A phenylalanine in a loop between helices, flanked by a histidine and a methionine, marked the site where this antibody Fv met its target, a helix-turn-helix DNA binding domain protein. All structures and binding effects described here were calculated, and only experiments could confirm them.

Target sequence: MTAETEASAYGRAYTRLLGELVEELRRSGNLGRPARRVANARIDGMRRGLLAILQADHFMTEDYAASVILTHAGSYCE

Starting Fv: VH: EVQLVESGGGLVKPGGSLKLSCAASGFTSDFVLMSWVRQSPEKRLEWVAEVFSESNVKYYPDTLTGRFTISRDNAKNTLYLEMTSLRSEDTAMYYCASYVDIRAYWGQGTLVTVSA VL: DIVMTQSPSSLAVSVGEKVTMSCRSSQSLFNSNTQKNSLAWFQQKPGQSPKMLIYWASTRQSGVPDRFTGSGSGTDFTLTISSVQAEDLAVYYCKQHKSQTTFGGGTKLEIK

The predicted pose of the binder on its target:
Amino acid sequence: MTAETEASAYGRAYTRLLGELVEELRRSGNLGRPARRVANARIDGMRRGLLAILQADHFMTEDYAASVILTHAGSYCE
Amino acid sequence: EVQLVESGGGLVKPGGSLKLSCAASGFTSDFVLMSWVRQSPEKRLEWVAEVFSESNVKYYPDTLTGRFTISRDNAKNTLYLEMTSLRSEDTAMYYCASYVDIRAYWGQGTLVTVSA
Amino acid sequence: DIVMTQSPSSLAVSVGEKVTMSCRSSQSLFNSNTQKNSLAWFQQKPGQSPKMLIYWASTRQSGVPDRFTGSGSGTDFTLTISSVQAEDLAVYYCKQHKSQTTFGGGTKLEIK
């Protein structure tokens, strides 16, 4: 399968999960403390999923993968 | 088929500068980790720099920070390594490597010799 | 920084013999995000660039013959070649990517 005609399965999974993380971050800005705790747990879970994709599929270290995620989330919100 | 071809190696005096190139083909997305790995005359392998192409986030070993700069030219699909203040211990074969979809690709390397 | 130590530094065997080589890390390579050990094995034949054989300590890359087996976890890892072929003449490197990537010193395999 040529990479030119199709985005990678891992790239598509990453993009979907990143979009979900960004939406959860936007929504959590208006929550009270009990709801914010639940939202923070979901955010942490989504972040660990993104880390796992980068670390497993591209052999990145955790610190580097975290920097990539932070940059992507920042770009997505702009 | 992914292909990586390095160029720009050569003989340079200590304190000099050199810019290596890696021409990449066969990638159809920017969801690719690109890196430089060098191999000394003693056959030791050492990671030198990497960049995730989609985000342009760069990463260097702490021991080499400040002398080497990784960059890419999206229009030419080319990865670069700019090396400054070169020392004799930088003598090595410099490989371009990439990681995408749990596959690793390496070029044939370009030789850098730093000698008085 | 994680130090990777490979042994032996070299060995010579006859075609058909079993080979075992070791890679030890100064810290555990287990990654809780991936549930995998962040360890790969690379083969470098004379005059060629390295090629990944094994990733996540024990998973063969596609196209790699079944005679190559990666095993181990944590800090102790092994590459085994069950029946060496003439084309297996190479230097074998382990590499970790849990923290800033480092390679072992290599094990040179020669064929008698």

Residues are numbered sequentially along each chain, without an antibody numbering scheme. At the outset, target F59 lay among heavy Y99 and light M52, Y55 and H97, while heavy CDR-H2 covered the helix bearing target Y64. Each design was built on and compared with the reference, the best design up to that point, beginning with the starting Fv.

Heavy V32P + V51T changed valines in CDR-H1 and CDR-H2 that only grazed target H58 and Y64, respectively. Predicted affinity was essentially unchanged, and the reference stayed. The proline and threonine were just as peripheral, which probably explains why their different shape and polarity mattered little.

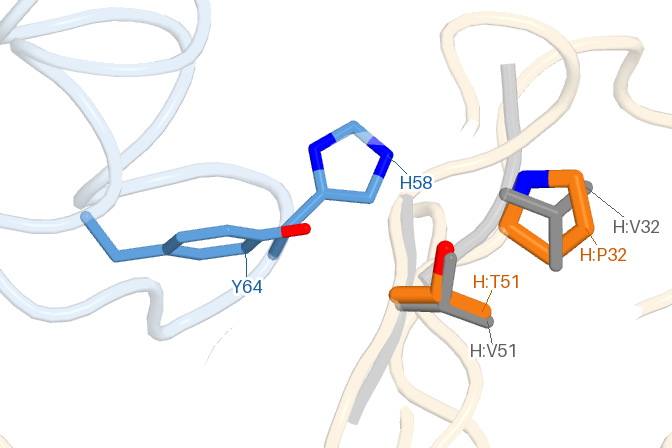
Heavy V32P + V51T near target H58 and Y64, with old side chains in gray, new ones in orange and target residues in blue. Throughout, dashed lines are the polar contacts of just the one model drawn; some don't hold up in repeat predictions, and the text doesn't count them.

In heavy F31H + D101K, the original phenylalanine lay against target G11, Y14, L54 and H58, while the CDR-H3 aspartate skimmed target S8, Y10 and D57. The design came out level in the prediction and was set aside. Histidine lost the packing with target L54 and H58 but hydrogen-bonded to target T15, and lysine reached target E6 and Y10. New polar contacts may have offset the lost hydrophobic ones.

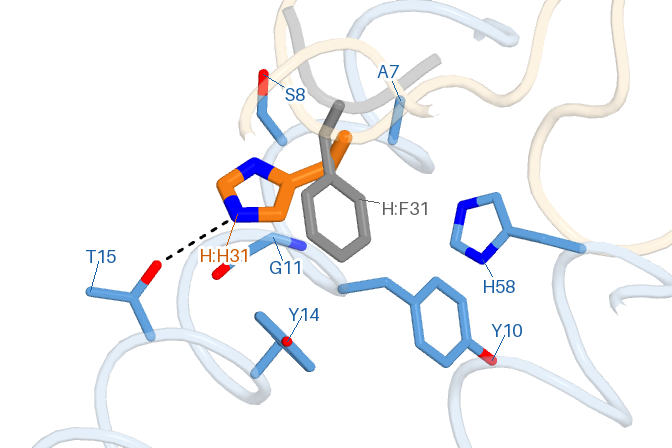
Heavy F31H beside target G11, Y14, T15 and H58.

Heavy V32I + I102K altered the valine near target H58 and a CDR-H3 isoleucine that touched target Y10 and D57, bonding backbone to backbone with the latter. No real change in affinity was expected, so neither substitution was kept. Heavy I32 remained marginal. Lysine preserved the backbone bond and formed a salt bridge with target D57 but left target Y10, possibly an even trade.

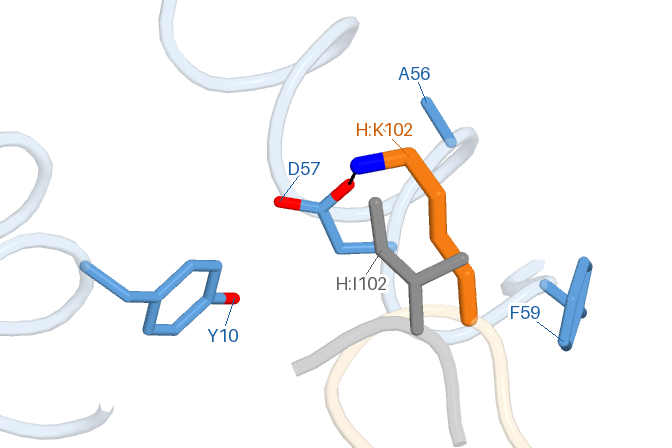
Heavy I102K with target Y10, A56, D57 and F59.

Heavy S55G + light N33G removed two side chains: the CDR-H2 serine rested on target V68, and the CDR-L1 asparagine touched target L51 and hydrogen-bonded to target Q55. The prediction was a tie, leaving the reference in place. The glycines made almost no contact, but light N31 took over bonding to target Q55, which may have cushioned the loss.

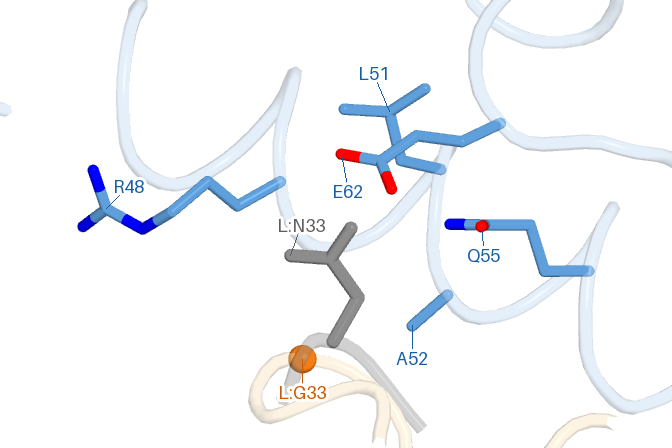
Light N33G near target L51, A52 and Q55.

Heavy D101N + I102R replaced the aspartate at the fringe of target S8, Y10 and D57 and the isoleucine lying against target Y10 and D57. This pair was expected to enhance affinity and became the reference. Asparagine hydrogen-bonded to target E6 and touched target Y10, arginine formed a salt bridge with target D57, and both backbones bonded to that aspartate. Removing a negative charge while adding a positive one plausibly suited this acidic patch. Charge alone was an incomplete explanation, since the earlier designs with lysine at either position had only tied.

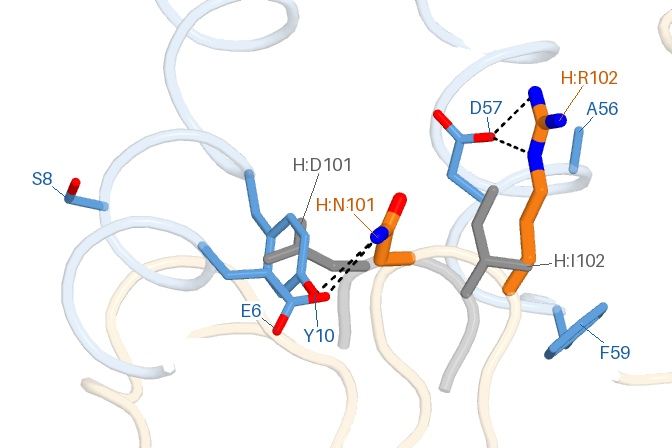
Heavy D101N + I102R among target E6, Y10 and D57.

Heavy V100R + N101R changed a CDR-H3 valine that brushed target D57 and H58, along with the new asparagine contacting target E6, Y10 and D57. Computed affinity held steady, and the pair was not carried forward. Heavy R100 formed a salt bridge with target E4, whereas heavy R101 retained only the backbone bond to target D57. The gain at one position may have cancelled the loss at the other.

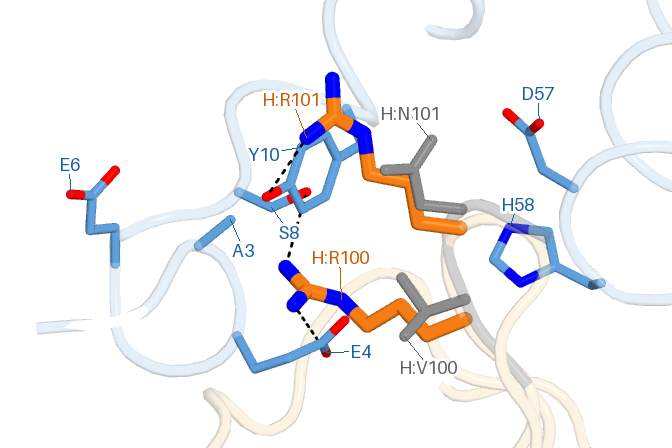
Heavy V100R + N101R with target E4, E6, Y10 and D57.

Heavy T28Y + light T34A involved a CDR-H1 threonine with no lasting hold on the target in this reference, and a CDR-L1 threonine set against target A52, Q55 and A56. The design came out behind in the prediction and was dropped. Tyrosine found no stable partner, and alanine scarcely reached the helix. Lost light-chain packing was the likelier cause, though the substitutions were not tested separately.

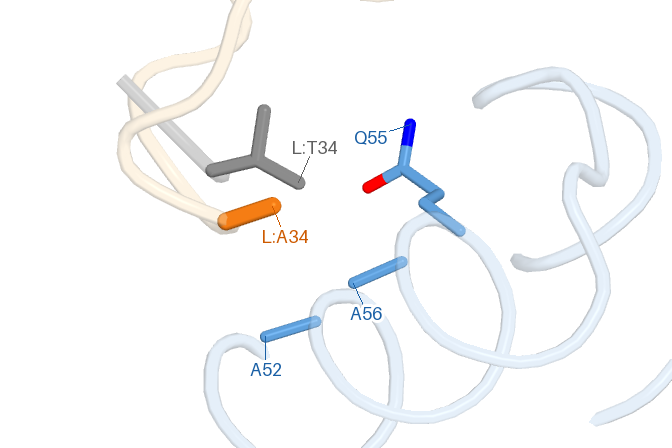
Light T34A facing target A52, Q55 and A56.

Heavy Y99Q + V100R exchanged the CDR-H3 tyrosine resting on target F59 and the valine loosely adjoining target D57 and H58. Coming out ahead in the prediction, it became the new reference. Glutamine stayed against target F59 and hydrogen-bonded to its backbone, while arginine again paired with target E4. An amide can satisfy exposed loop backbone, and here the salt bridge came with heavy N101 retained. Either or both could have supplied the benefit.

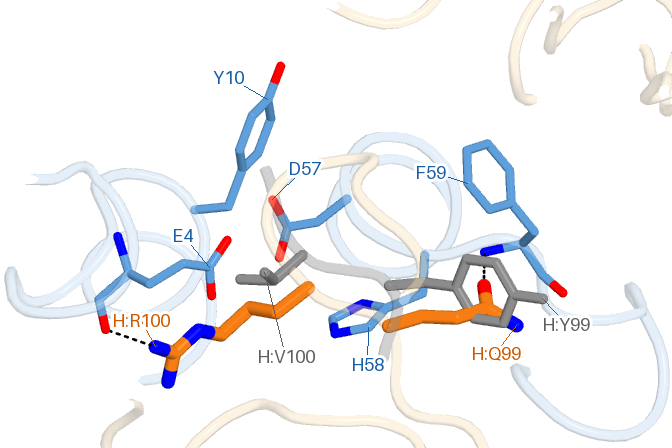
Heavy Y99Q + V100R with target E4, H58 and F59.

Heavy F31S + F52L replaced two aromatic residues. Heavy F31 now touched target Y10, G11, Y14, L54, D57 and H58, and heavy F52, in CDR-H2, covered target L54, H58, M60, Y64 and V68. The pair was expected to reduce affinity and was discarded. Serine gave up nearly all contact, while leaucine's smaller side chain reached only target H58 and M60, although the backbone bond to target Y64 survived. Together they probably left too much hydrophobic surface uncovered.

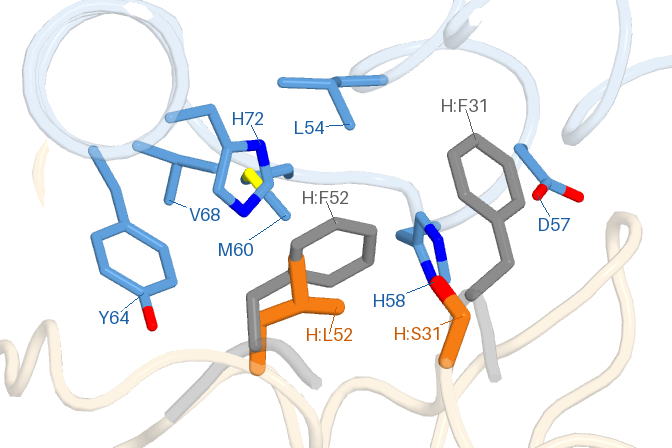
Heavy F31S + F52L around target L54, H58, M60 and Y64.

Heavy R100V + R102F took out the arginine paired with target E4 and the one that now hydrogen-bonded to target Y10, A56 and D57 and leaned on target F59. In the prediction it fell behind, so both arginines stayed. Valine lost the salt bridge. Phenylalanine fitted against target Y10, A56 and D57 but kept only the backbone bond to D57, suggesting that nonpolar packing could not replace charge and hydrogen bonding here.

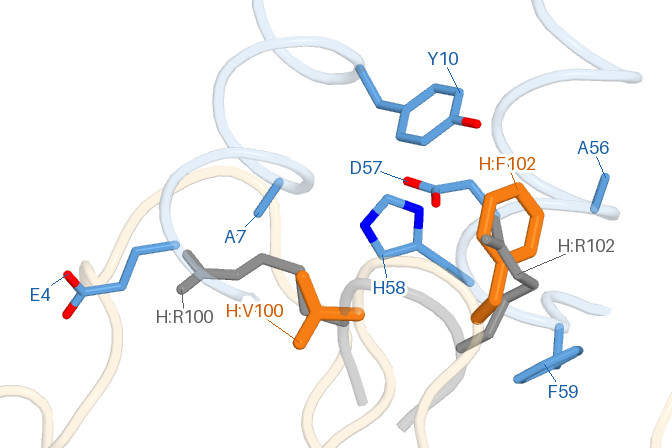
Heavy R100V + R102F near target E4, Y10, A56 and D57.

Heavy Y105I + light S32T changed CDR-H3 and CDR-L1 residues that made no persistent contact with the target. Expected affinity stayed about the same, as did the reference. Neither replacement engaged the target either. Heavy F31 lost some packing and heavy Q99 and R100 gained contact with target H58, shifts that the substitutions did not readily explain.

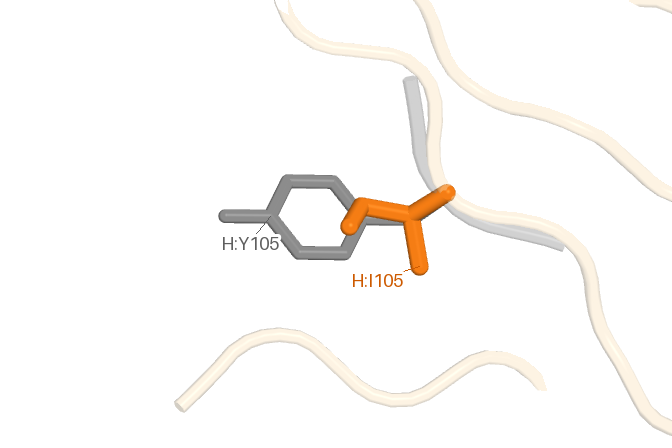
Heavy Y105I, with the old binder laid onto the new pose and no target residue close enough to draw.

In heavy T28H + light N33S, the outgoing threonine only brushed target E4, and the asparagine by now had little contact with target L51, A52 or Q55. An enhancement of affinity was expected, and this design took over as the reference. Histidine lay along target T5, E6 and A7 and bonded backbone to backbone with target E4, while serine hydrogen-bonded to target E62. Heavy F27, D30 and F31 also gained contacts near the target's N-terminus. A firmer hold on that segment may have helped, though the serine's share was unresolved.

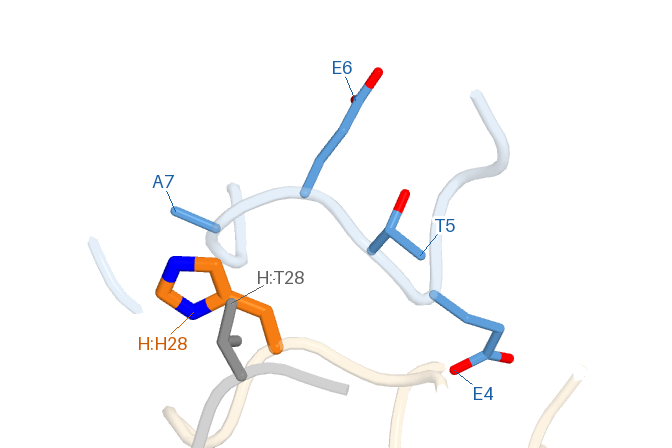
Heavy T28H along target E4, T5, E6 and A7.

Heavy F31Y + V57F enlarged the phenylalanine nestled among target S8, Y10, G11, Y14, I53, L54, D57 and H58, and a CDR-H2 valine against target Y64, S67, V68 and T71. The design came out behind in the prediction and was not adopted. Tyrosine kept most contacts and hydrogen-bonded to the backbone of target I53. Heavy F57 lost target V68, and light S33 lost its bond to target E62. The extra bulk may have disturbed the fit, but the contacts offered no clear cause.

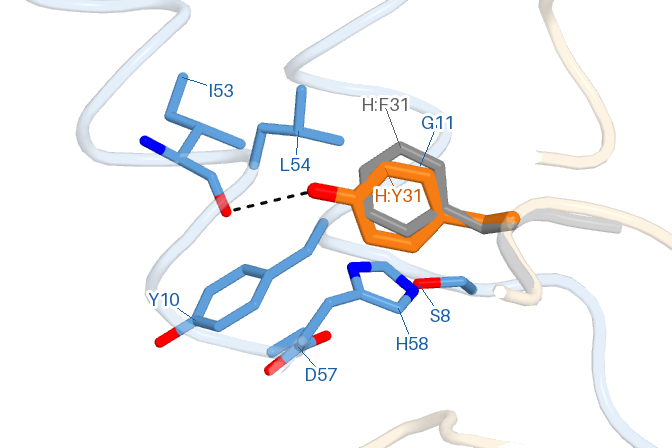
Heavy F31Y among target Y10, I53, L54 and H58.

Heavy H28T + R102K reverted the histidine lying along target E4 through A7 and replaced the arginine bonded to target Y10, A56 and D57. Affinity was expected to be reduced, and the reference stood. Threonine still held target E4 and T5 but lost E6 and A7. Lysine kept the bonds to target Y10 and D57 but not the one to the A56 backbone. The ring's reach, arginine's greater hydrogen-bonding capacity, or both may have been missed.

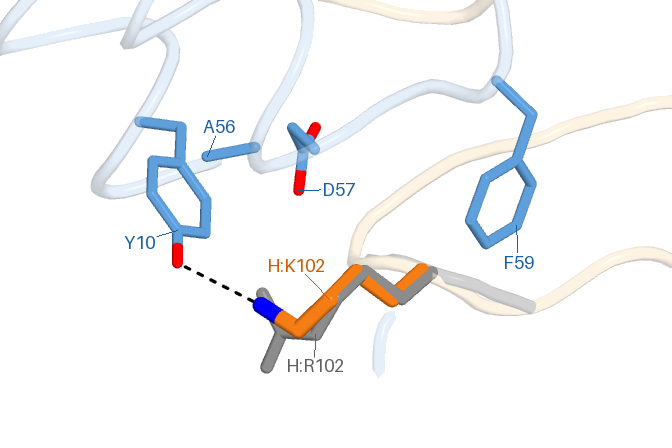
Heavy R102K beside target Y10, A56, D57 and F59.

Heavy H28T + Q99Y reverted the same histidine, on target E4 through A7, and the glutamine bonded to the backbone of target F59. This pair trailed the reference in the prediction and was left out. Threonine now hardly met target E4, and heavy D30 and F31 lost target S8. Tyrosine rested on target H58 and F59 without glutamine's hydrogen bond. The repeated setback with heavy H28T pointed to a role for histidine, without isolating it.

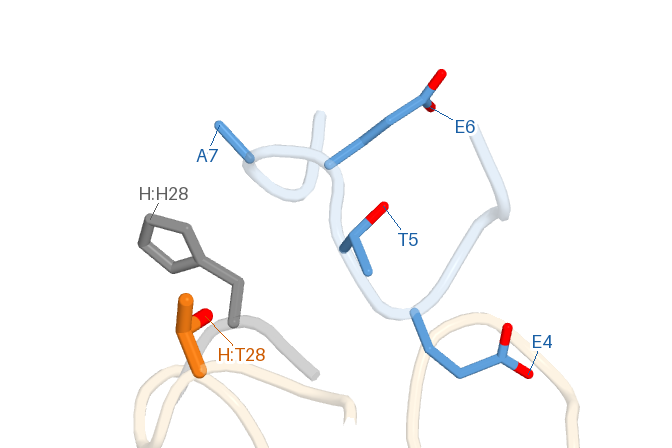
Heavy H28T next to target E4, T5, E6 and A7.

Heavy R100F + light N31S replaced an arginine now bonded to the backbone of target A3, E4 and E6, and a CDR-L1 asparagine bonded to target Q55. The substitutions were expected to reduce affinity and were not retained. Serine preserved the bond to target Q55, but phenylalanine merely touched target E6, and heavy V2, F27 and H28 lost contacts with target E4. Arginine had probably helped pin the N-terminal segment, using hydrogen-bond donors that a phenyl ring lacks.

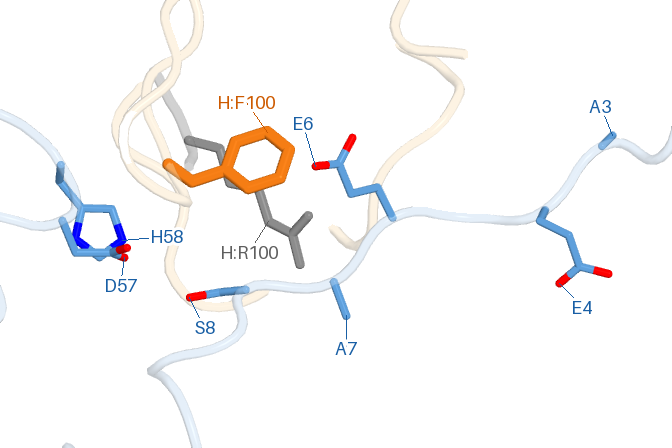
Heavy R100F near target A3, E4 and E6.

Heavy F31Y + R103E changed the phenylalanine wedged between the target helices bearing Y14 and L54, and a CDR-H3 arginine just within reach of target E4. The prediction placed it behind, so the reference was kept. This time tyrosine touched only target G11 and Y14 and hydrogen-bonded to target T15. Glutamate grazed target F59, and heavy V2 and F27 again lost target E4. A hydroxyl in a largely nonpolar pocket and added negative charge near an acidic segment were both plausible causes.

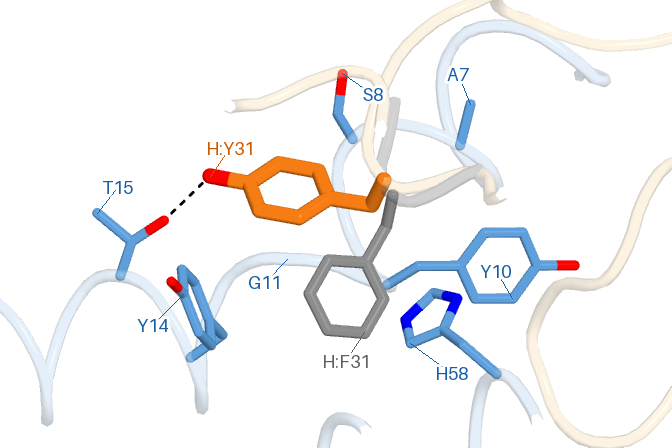
Heavy F31Y with target G11, Y14, T15 and H58.

The best design overall carried heavy T28H + Y99Q + V100R + D101N + I102R and light N33S. It came out far ahead of the starting Fv in the prediction, with a confidently modelled interface.

Final Fv: VH: EVQLVESGGGLVKPGGSLKLSCAASGFHSDFVLMSWVRQSPEKRLEWVAEVFSESNVKYYPDTLTGRFTISRDNAKNTLYLEMTSLRSEDTAMYYCASQRNRRAYWGQGTLVTVSA VL: DIVMTQSPSSLAVSVGEKVTMSCRSSQSLFNSSTQKNSLAWFQQKPGQSPKMLIYWASTRQSGVPDRFTGSGSGTDFTLTISSVQAEDLAVYYCKQHKSQTTFGGGTKLEIK

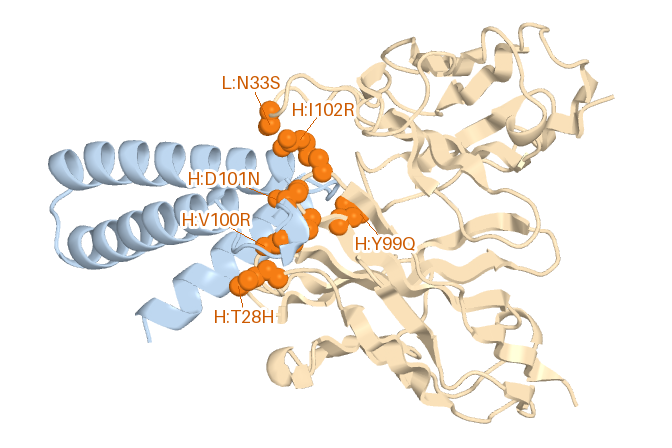
The final complex, with the target in pale blue, the binder in pale orange and side chains that differ from the start as orange spheres.

For this target, the predictions favored a hydrophobic core with polar contacts around it. Heavy F31 and F52 supplied aromatic cover from target Y14 through L54 and H58 to Y64, with heavy V57 on the adjoining helix, while light M52, Y55, W56 and H97 enclosed target F59. The acidic surface around target E4, E6 and D57 suited hydrogen-bond donors and positive charge: arginines at heavy 100 and 102 and amides at heavy 99 and 101. Histidine at heavy 28 followed the N-terminal segment, and small polar residues at light 33 and 34 met target E62 and Q55.

Because substitutions came in pairs, individual contributions remained inferences. The predictions argued against shrinking both core phenylalanines, placing tyrosine at heavy 31, making the arginines at heavy 100 and 102 hydrophobic, or adding acid to CDR-H3. Changes at heavy 32, 51 and 105 and light 32 offered no evident gain.